# Antibody mutations at a helical site on a DUF3791 protein

The site on this DUF3791 domain-containing protein from Bacillota poses a mixed chemical problem. Its helices expose aromatic and aliphatic side chains beside charged ones, so the binder, an antibody Fv, must cover nonpolar surface without stranding charges away from water. All structures and outcomes here are computed, and none comes from an assay.

Target sequence: MSQTLQFKVFCIEQYKNKHNMTGAETMKRFKEYGVFNYLGSFFDVLHSTGAKYIVEDIDMFIAARQ

Starting design: VH: QVQLQESGPGLVKPSETLSLTCTVSGGSVSIGIYIWGWIRQPPGKGLEWIGSIDHSGSTNYNPSLKSRVTISVDTSKNQFSLKMNSMTAADTAVYYCARLYDLFAGKKGGPLSLLVRYWGQGTLVTVSS VL: QSALTQPPSVSGAPGQRVAISCTGSSALMLGSVGVHWYQQLPRTAPKLLIYGNKYRFSGVPDRFSGSQSGTSASLVITGLQPEDEADYFCQSTDSNTNDLVFGTGTKVTVL

Structure prediction before any mutation:
Amino acid sequence: MSQTLQFKVFCIEQYKNKHNMTGAETMKRFKEYGVFNYLGSFFDVLHSTGAKYIVEDIDMFIAARQ
Amino acid sequence: QVQLQESGPGLVKPSETLSLTCTVSGGSVSIGIYIWGWIRQPPGKGLEWIGSIDHSGSTNYNPSLKSRVTISVDTSKNQFSLKMNSMTAADTAVYYCARLYDLFAGKKGGPLSLLVRYWGQGTLVTVSS
Amino acid sequence: QSALTQPPSVSGAPGQRVAISCTGSSALMLGSVGVHWYQQLPRTAPKLLIYGNKYRFSGVPDRFSGSQSGTSASLVITGLQPEDEADYFCQSTDSNTNDLVFGTGTKVTVL
Repeated sequence: MSQTLQFKVFCIEQYKNKHNMTGAETMKRFKEYGVFNYLGSFFDVLHSTGAKYIVEDIDMFIAARQ
Repeated sequence: QVQLQESGPGLVKPSETLSLTCTVSGGSVSIGIYIWGWIRQPPGKGLEWIGSIDHSGSTNYNPSLKSRVTISVDTSKNQFSLKMNSMTAADTAVYYCARLYDLFAGKKGGPLSLLVRYWGQGTLVTVSS
Repeated sequence: QSALTQPPSVSGAPGQRVAISCTGSSALMLGSVGVHWYQQLPRTAPKLLIYGNKYRFSGVPDRFSGSQSGTSASLVITGLQPEDEADYFCQSTDSNTNDLVFGTGTKVTVL
């Protein structure tokens, strides 16, 4: 499993727990707003920012695209 | 967590150059969506953006300060720096380093929507003889 | 040159509602750029409060809300608390220059 795929799975787990969502709901939301491509394209920066703050960055990313 | 700490002299003589460094911990100054900036606040007054530098080394400076300002990045030390020459008493302020975030990261074309995601603690710089 | 104008001060009693306006040019206020708001408590660095006109940053109480219409944005505090006494700054990005522009600042006083 690539580091990028491991990071995407990690982000799903952190996001769903903060928002009290299921994994399926989180995957649907990430797909709808292009979050997976964002996490892949900026992997080098995003995976180094610390676990507890990545969900806030994802929230901002989604907000800007609603 | 990302932390930003300003370092440099607290006292600068008129006409001399201010040199400040921001040390980044818990994260990287490396290439990506993040933009690194300097913001100042004279005592009892408002916030003034000084300038910023992105992952490619491209800078953008406040037009009112542009002639006196240089911002640079040292990736080997995980730092970015501010130099401001020809200091005067009007430049006395708290200086903040900052990590900026573009809400439109990854979107091609169009304007930026920058916000300040992380602020340093701030360092007071007094310009006095 | 570009400016975001805020009232210098607003005040209210505990439990009341206060609103802070932020006005600027079309390059700062129109289009897709969004207005952000910061709270600065005495002797501290500012902290992000509202982003993208209306989204509360993590941990911000829901008595803080933001909106934008035309060339004006607004921060509203309902149920005013003593700890809300602080300076508040709006901020945007100039869509033509990518310059980062702060508002003039508003002191909120709790009576």

Antibody residues are marked heavy or light, and unmarked residues belong to the target. Numbering is sequential along each chain. Each mutant is made from the template, the best design so far.

1. The first mutant combines heavy Gly106 to Ile with light Tyr51 to Trp. The glycine grazes Phe42, and the framework tyrosine rests against Met60 and Ala63. Predicted affinity falls sharply. No reliable binding pose emerges; both replacements are larger, so crowding is a possible cause.

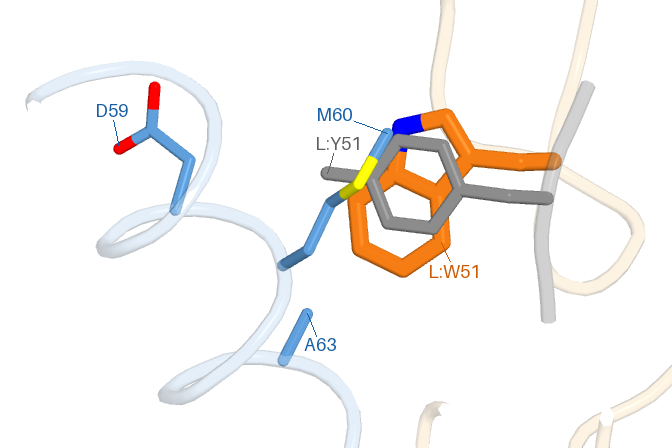
Light Tyr51 to Trp near Asp59, Met60 and Ala63, with the old side chain gray, the new one orange and target residues blue. In every panel, a dashed line is a polar contact in that particular model; the discussion ignores those that don't recur across predictions.

2. The mutations are heavy Tyr101 to Trp, heavy Leu103 to His and light Tyr55 to His. Both original heavy residues touch Met60, with the tyrosine hydrogen-bonded to Tyr38 and the leucine backbone to Arg65. Light Tyr55 meets Ala63. The predicted effect is strongly negative. The antibody cannot be placed with confidence, perhaps because its fit around Met60 is disturbed.

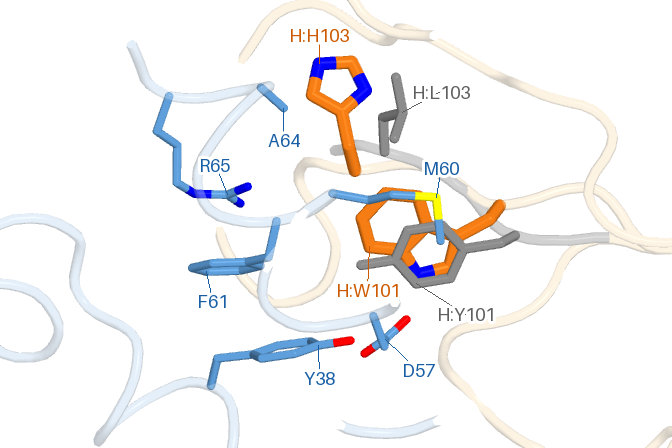
Heavy Leu103 to His and Tyr101 to Trp, with Tyr38, Met60 and Arg65.

3. CDR-H3 receives heavy Leu103 to Gly, Gly106 to Leu and Arg117 to Lys. The original leucine and arginine both touch Met60, the glycine lies near Phe42, and the arginine forms salt bridges with Glu56 and Asp57. These mutations are expected to reduce affinity greatly. Lysine keeps the charge but has less reach and hydrogen-bonding capacity, though without a dependable pose the cause stays open.

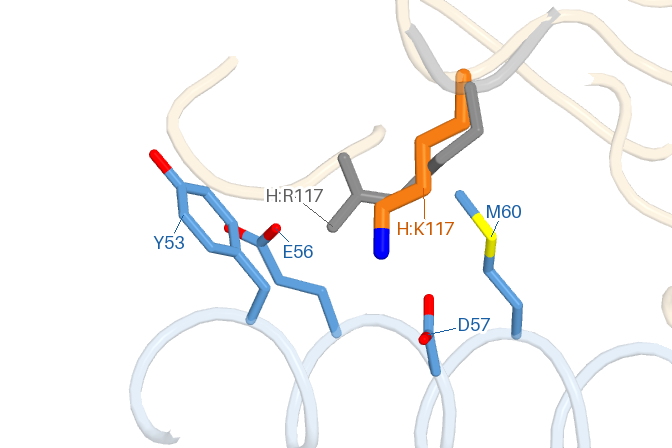
Heavy Arg117 to Lys, overlaid on the template pose, with Glu56 and Asp57.

4. Heavy Gly27 to Ala and Ser30 to Ala alter CDR-H1, where the glycine brushes Ser48 and the serine has no lasting contact. Predicted affinity falls. Neither alanine steadily engages the target, and the backbone hydrogen bond from heavy Leu103 to Arg65 disappears, which suggests an indirect effect.

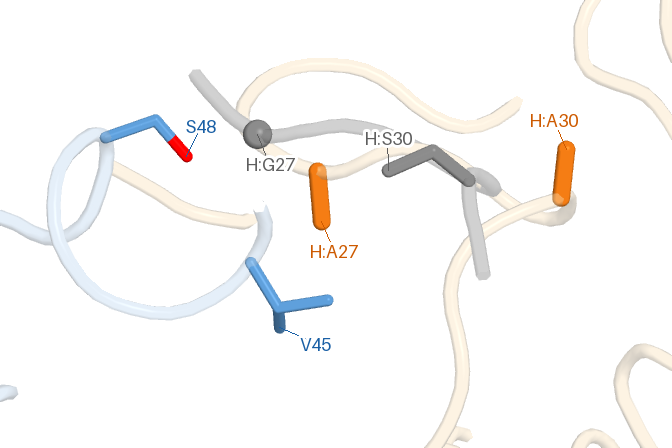
Heavy Gly27 to Ala and Ser30 to Ala, with Val45 and Ser48.

5. This mutant carries heavy Ile33 to Tyr, Phe104 to Asn and Ala105 to Ile. Beforehand, the isoleucine contacts Tyr38 and Phe42, the phenylalanine covers Ala64, and the alanine backbone bonds to Arg65. The predicted effect is positive, and the mutant becomes the template. Heavy Ile105 keeps the backbone bond and reaches Tyr38, Phe42 and Phe61, while heavy Tyr33 lies against Phe42 and Val45. Heavy Asn104 makes little contact. Heavy Lys107 gains a hydrogen bond to the Ala64 backbone as heavy Leu103 loses its bond to Arg65. Fuller burial of the aromatic patch may explain the gain, although no mutation is isolated.

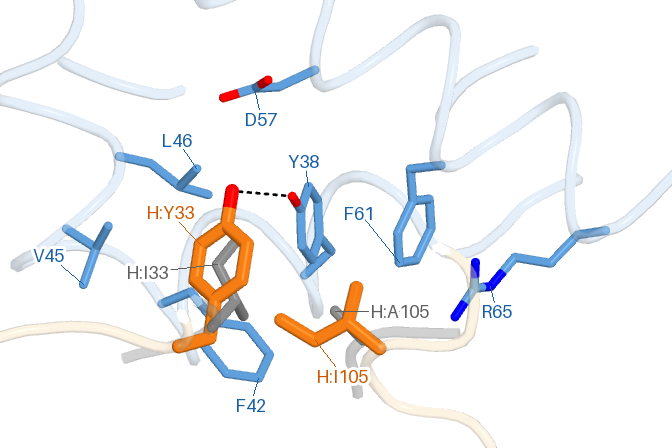
Heavy Ala105 to Ile and Ile33 to Tyr, with Tyr38, Phe42, Val45 and Phe61.

6. Heavy Gly32 to Thr and Tyr33 to Glu accompany light Tyr51 to Lys. The glycine skims Val45, the heavy tyrosine covers Phe42 and Val45, and the light tyrosine covers Met60 and Ala63. A steep fall in predicted affinity follows. The pose is uncertain, plausibly because charges now face surfaces that aromatic rings had shielded.

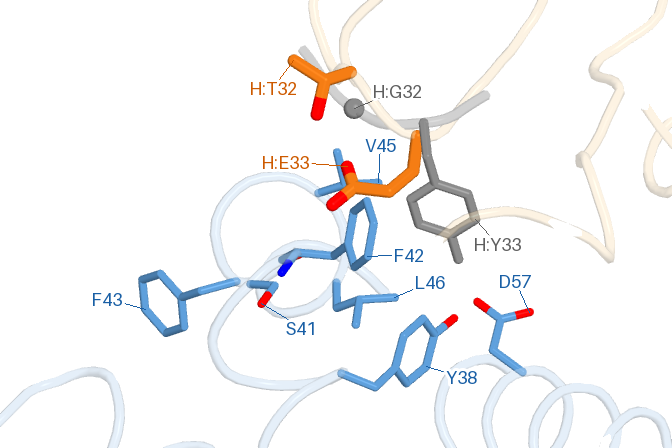
Heavy Tyr33 to Glu and Gly32 to Thr, overlaid on the template pose, with Phe42 and Val45.

7. Heavy Tyr118 to Phe and light Phe57 to Arg replace rings that lean on Tyr53 and Glu56, respectively. Predicted affinity rises, and both mutations enter the template. Heavy Phe118 retains the Tyr53 contact, while light Arg57 adds a salt bridge to Glu56. That pairing is a likely contributor, but hydrogen bonds also appear from heavy Arg117 to the Tyr53 backbone and from light Tyr55 to Gln66.

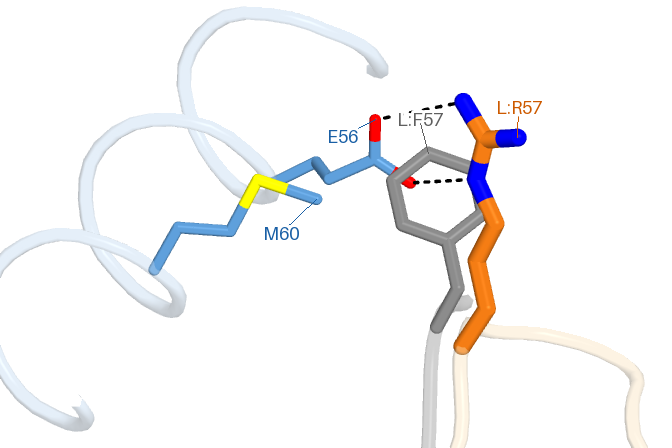
Light Phe57 to Arg, with Glu56 and Met60.

8. The mutations are heavy Lys107 to Leu, heavy Arg117 to Leu and light Tyr55 to Phe. The lysine bonds to the Ala64 backbone beside the like-charged Arg65, the arginine pairs with Glu56 and Asp57, and the tyrosine bonds to Gln66. Together they are expected to reduce affinity severely. The replacements touch Arg65, Met60 and Ala63, respectively, but those polar bonds are gone. Their loss probably outweighs any relief of charge repulsion.

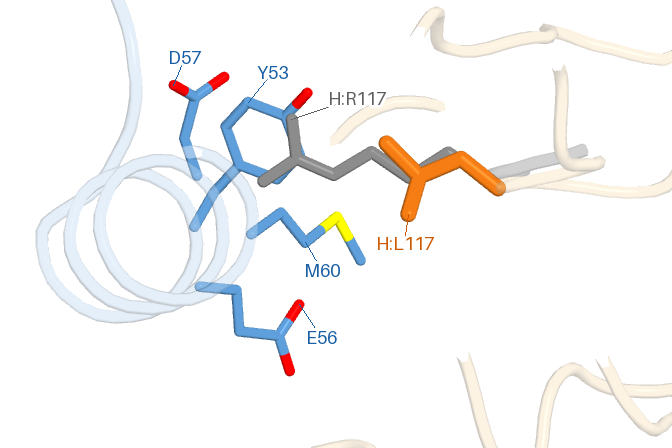
Heavy Arg117 to Leu, with Tyr53, Glu56, Asp57 and Met60.

9. Heavy Tyr101 to Pro and Asn104 to Phe join light Tyr51 to Gln. Both tyrosines press on Met60, while the asparagine scarcely reaches Arg65. The predicted effect is large and negative. No trustworthy pose results; removing the rings around Met60 or constraining the loop with proline could be responsible.

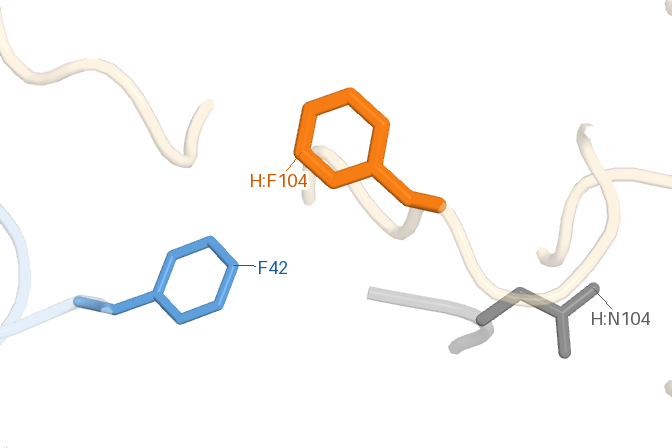
Heavy Asn104 to Phe, overlaid on the template pose, with Phe42.

10. Heavy Ile105 to Asp is made alone, at a residue that contacts Tyr38 and Phe42 and bonds through its backbone to Arg65. Predicted affinity falls sharply. Aspartate makes only glancing contacts and loses the backbone bond. Despite the nearby arginine, this position appears to need nonpolar bulk, since a carboxylate is costly to bury against aromatic rings.

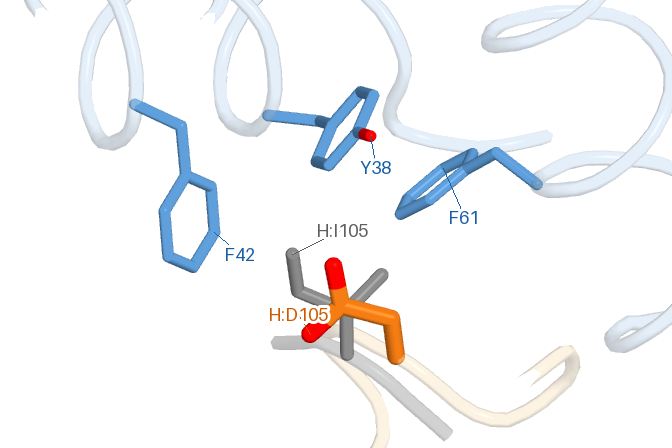
Heavy Ile105 to Asp, with Tyr38, Phe42 and Phe61.

11. CDR-L2 receives light Tyr55 to Leu and Arg57 to Tyr. The original tyrosine touches Ala63 and bonds to Gln66, and the arginine pairs with Glu56. The predicted effect is strongly negative. Leucine keeps only the Ala63 contact, while the new tyrosine touches Met60 and hydrogen-bonds to Glu56. These contacts apparently cannot replace the salt bridge and the Gln66 bond.

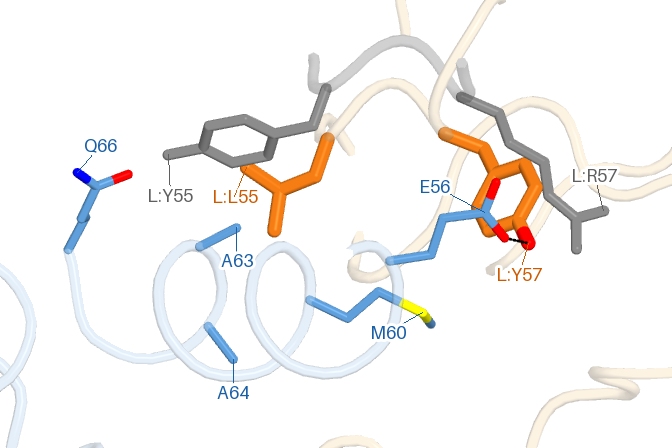
Light Arg57 to Tyr and Tyr55 to Leu, with Glu56, Met60, Ala63 and Gln66.

12. This mutant combines heavy Tyr33 to Asp, Tyr101 to His and Ile105 to Asn. In the template, the first covers Phe42 and Val45, the second Met60, and the third Tyr38 and Phe42. The combination is expected to reduce affinity. Aspartate retains only Phe42, histidine hardly meets Met60, and asparagine keeps just the backbone bond to Arg65. Thinner nonpolar coverage is the likely cause.

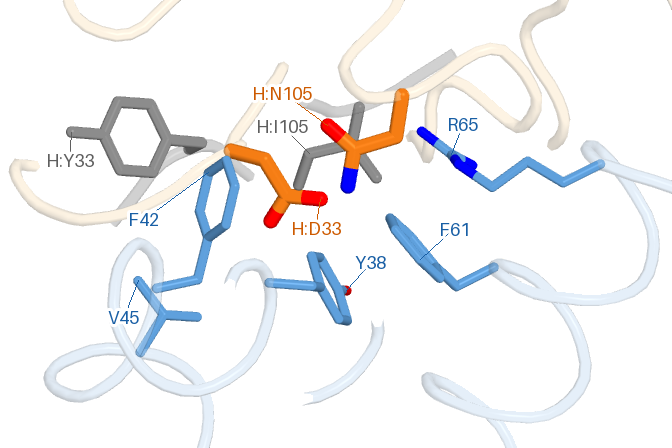
Heavy Ile105 to Asn and Tyr33 to Asp, with Tyr38, Phe42, Val45 and Arg65.

13. Heavy Asn104 to Gly and Ile105 to Pro replace a residue that grazes Arg65 and one that rests on Tyr38 and Phe42. Predicted affinity falls by a wide margin. Proline preserves the backbone bond to Arg65 but leaves the aromatic patch, and heavy Lys107 loses its hold on Ala64 and Arg65. Both mutations alter backbone flexibility and may reshape the loop.

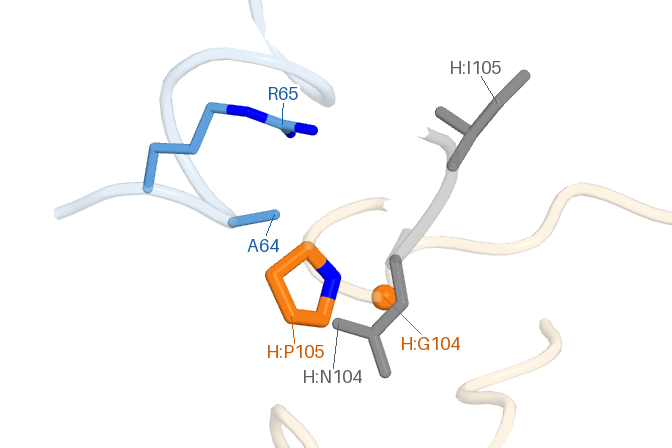
Heavy Ile105 to Pro and Asn104 to Gly near Ala64 and Arg65, with the template overlaid on the mutant pose.

14. Heavy Gly32 to Leu is paired with heavy Ile105 to Tyr. The glycine brushes Val45, and the isoleucine contacts Tyr38, Phe42 and Arg65. The predicted effect is negative. Leucine finds no steady partner and tyrosine keeps the partners of isoleucine, so the contacts do not explain the decline.

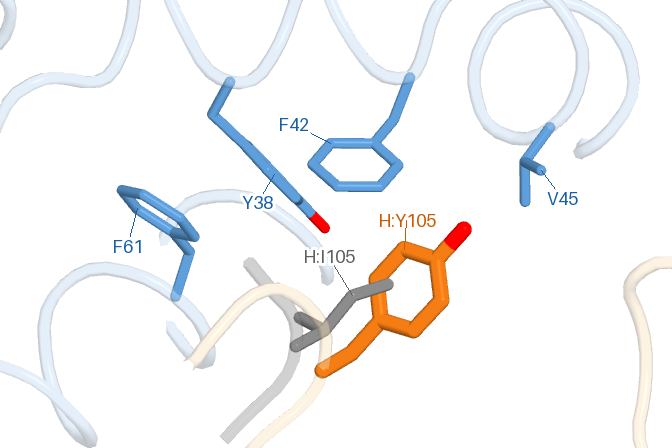
Heavy Ile105 to Tyr, with Tyr38, Phe42, Val45 and Phe61.

15. Heavy Tyr101 to His is made alone, replacing a ring that lies against Met60. It is expected to enhance affinity and joins the template. Histidine keeps the Met60 contact, and heavy Tyr33 gains a hydrogen bond to Tyr38, although heavy Ile105 slips off Tyr38 and heavy Leu103 off Ala64. The smaller ring may let its neighbors settle differently. The decline in mutant 12 therefore probably arises from the accompanying mutations or their combination with histidine.

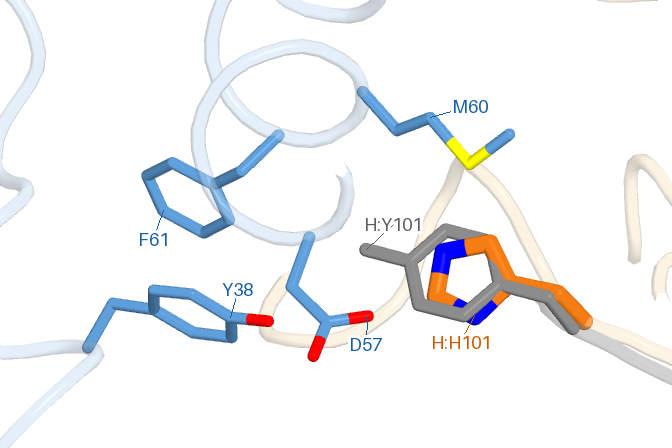
Heavy Tyr101 to His, with Tyr38, Asp57, Met60 and Phe61.

16. Heavy Ile31 to Phe and Gly106 to Glu accompany light Tyr55 to Leu. The isoleucine touches Val45, the glycine skims Phe42 and Arg65, and the tyrosine engages Ala63 and Gln66. Predicted affinity falls steeply. Phenylalanine has no stable contact, leucine gives up the Gln66 bond, and glutamate sits against Phe42 and Phe61. Both the lost contacts and a charge on nonpolar surface may contribute.

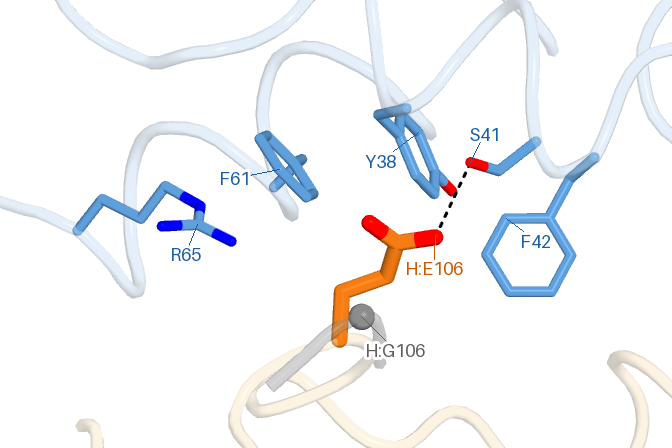
Heavy Gly106 to Glu, with Phe42, Phe61 and Arg65.

The best design is mutant 15, whose predicted affinity is far above that of the start and whose interface is modelled with confidence. It carries heavy Ile33 to Tyr, Tyr101 to His, Phe104 to Asn, Ala105 to Ile and Tyr118 to Phe, together with light Phe57 to Arg.

Final design: VH: QVQLQESGPGLVKPSETLSLTCTVSGGSVSIGYYIWGWIRQPPGKGLEWIGSIDHSGSTNYNPSLKSRVTISVDTSKNQFSLKMNSMTAADTAVYYCARLHDLNIGKKGGPLSLLVRFWGQGTLVTVSS VL: QSALTQPPSVSGAPGQRVAISCTGSSALMLGSVGVHWYQQLPRTAPKLLIYGNKYRRSGVPDRFSGSQSGTSASLVITGLQPEDEADYFCQSTDSNTNDLVFGTGTKVTVL

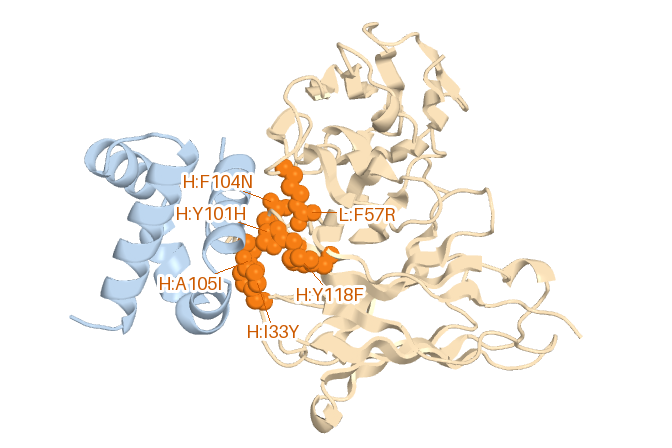
The final complex, with the target pale blue, the antibody pale orange and side chains that differ from the start as orange spheres.

The predictions favor uncharged bulk against the patch around Phe42 and Val45, with tyrosine at heavy 33 and isoleucine at heavy 105. They favor arginine at heavy 117, facing Glu56 and Asp57, and at light 57, facing Glu56. Met60 is enclosed by heavy Leu103, heavy Leu115, light Tyr51 and a ring at heavy 101, where histidine is preferred to tyrosine. At the target's C-terminal end, heavy Lys107, the heavy 105 backbone and light Tyr55 supply hydrogen bonds.

The predictions disfavor acidic residues facing the aromatic patch, most clearly at heavy 105. They also weigh against losing the salt bridges, putting proline at heavy 101 or 105, enlarging heavy Gly32 or Gly106, and replacing light Tyr51 or Tyr55, although these cautions rest on mutants with several mutations at once.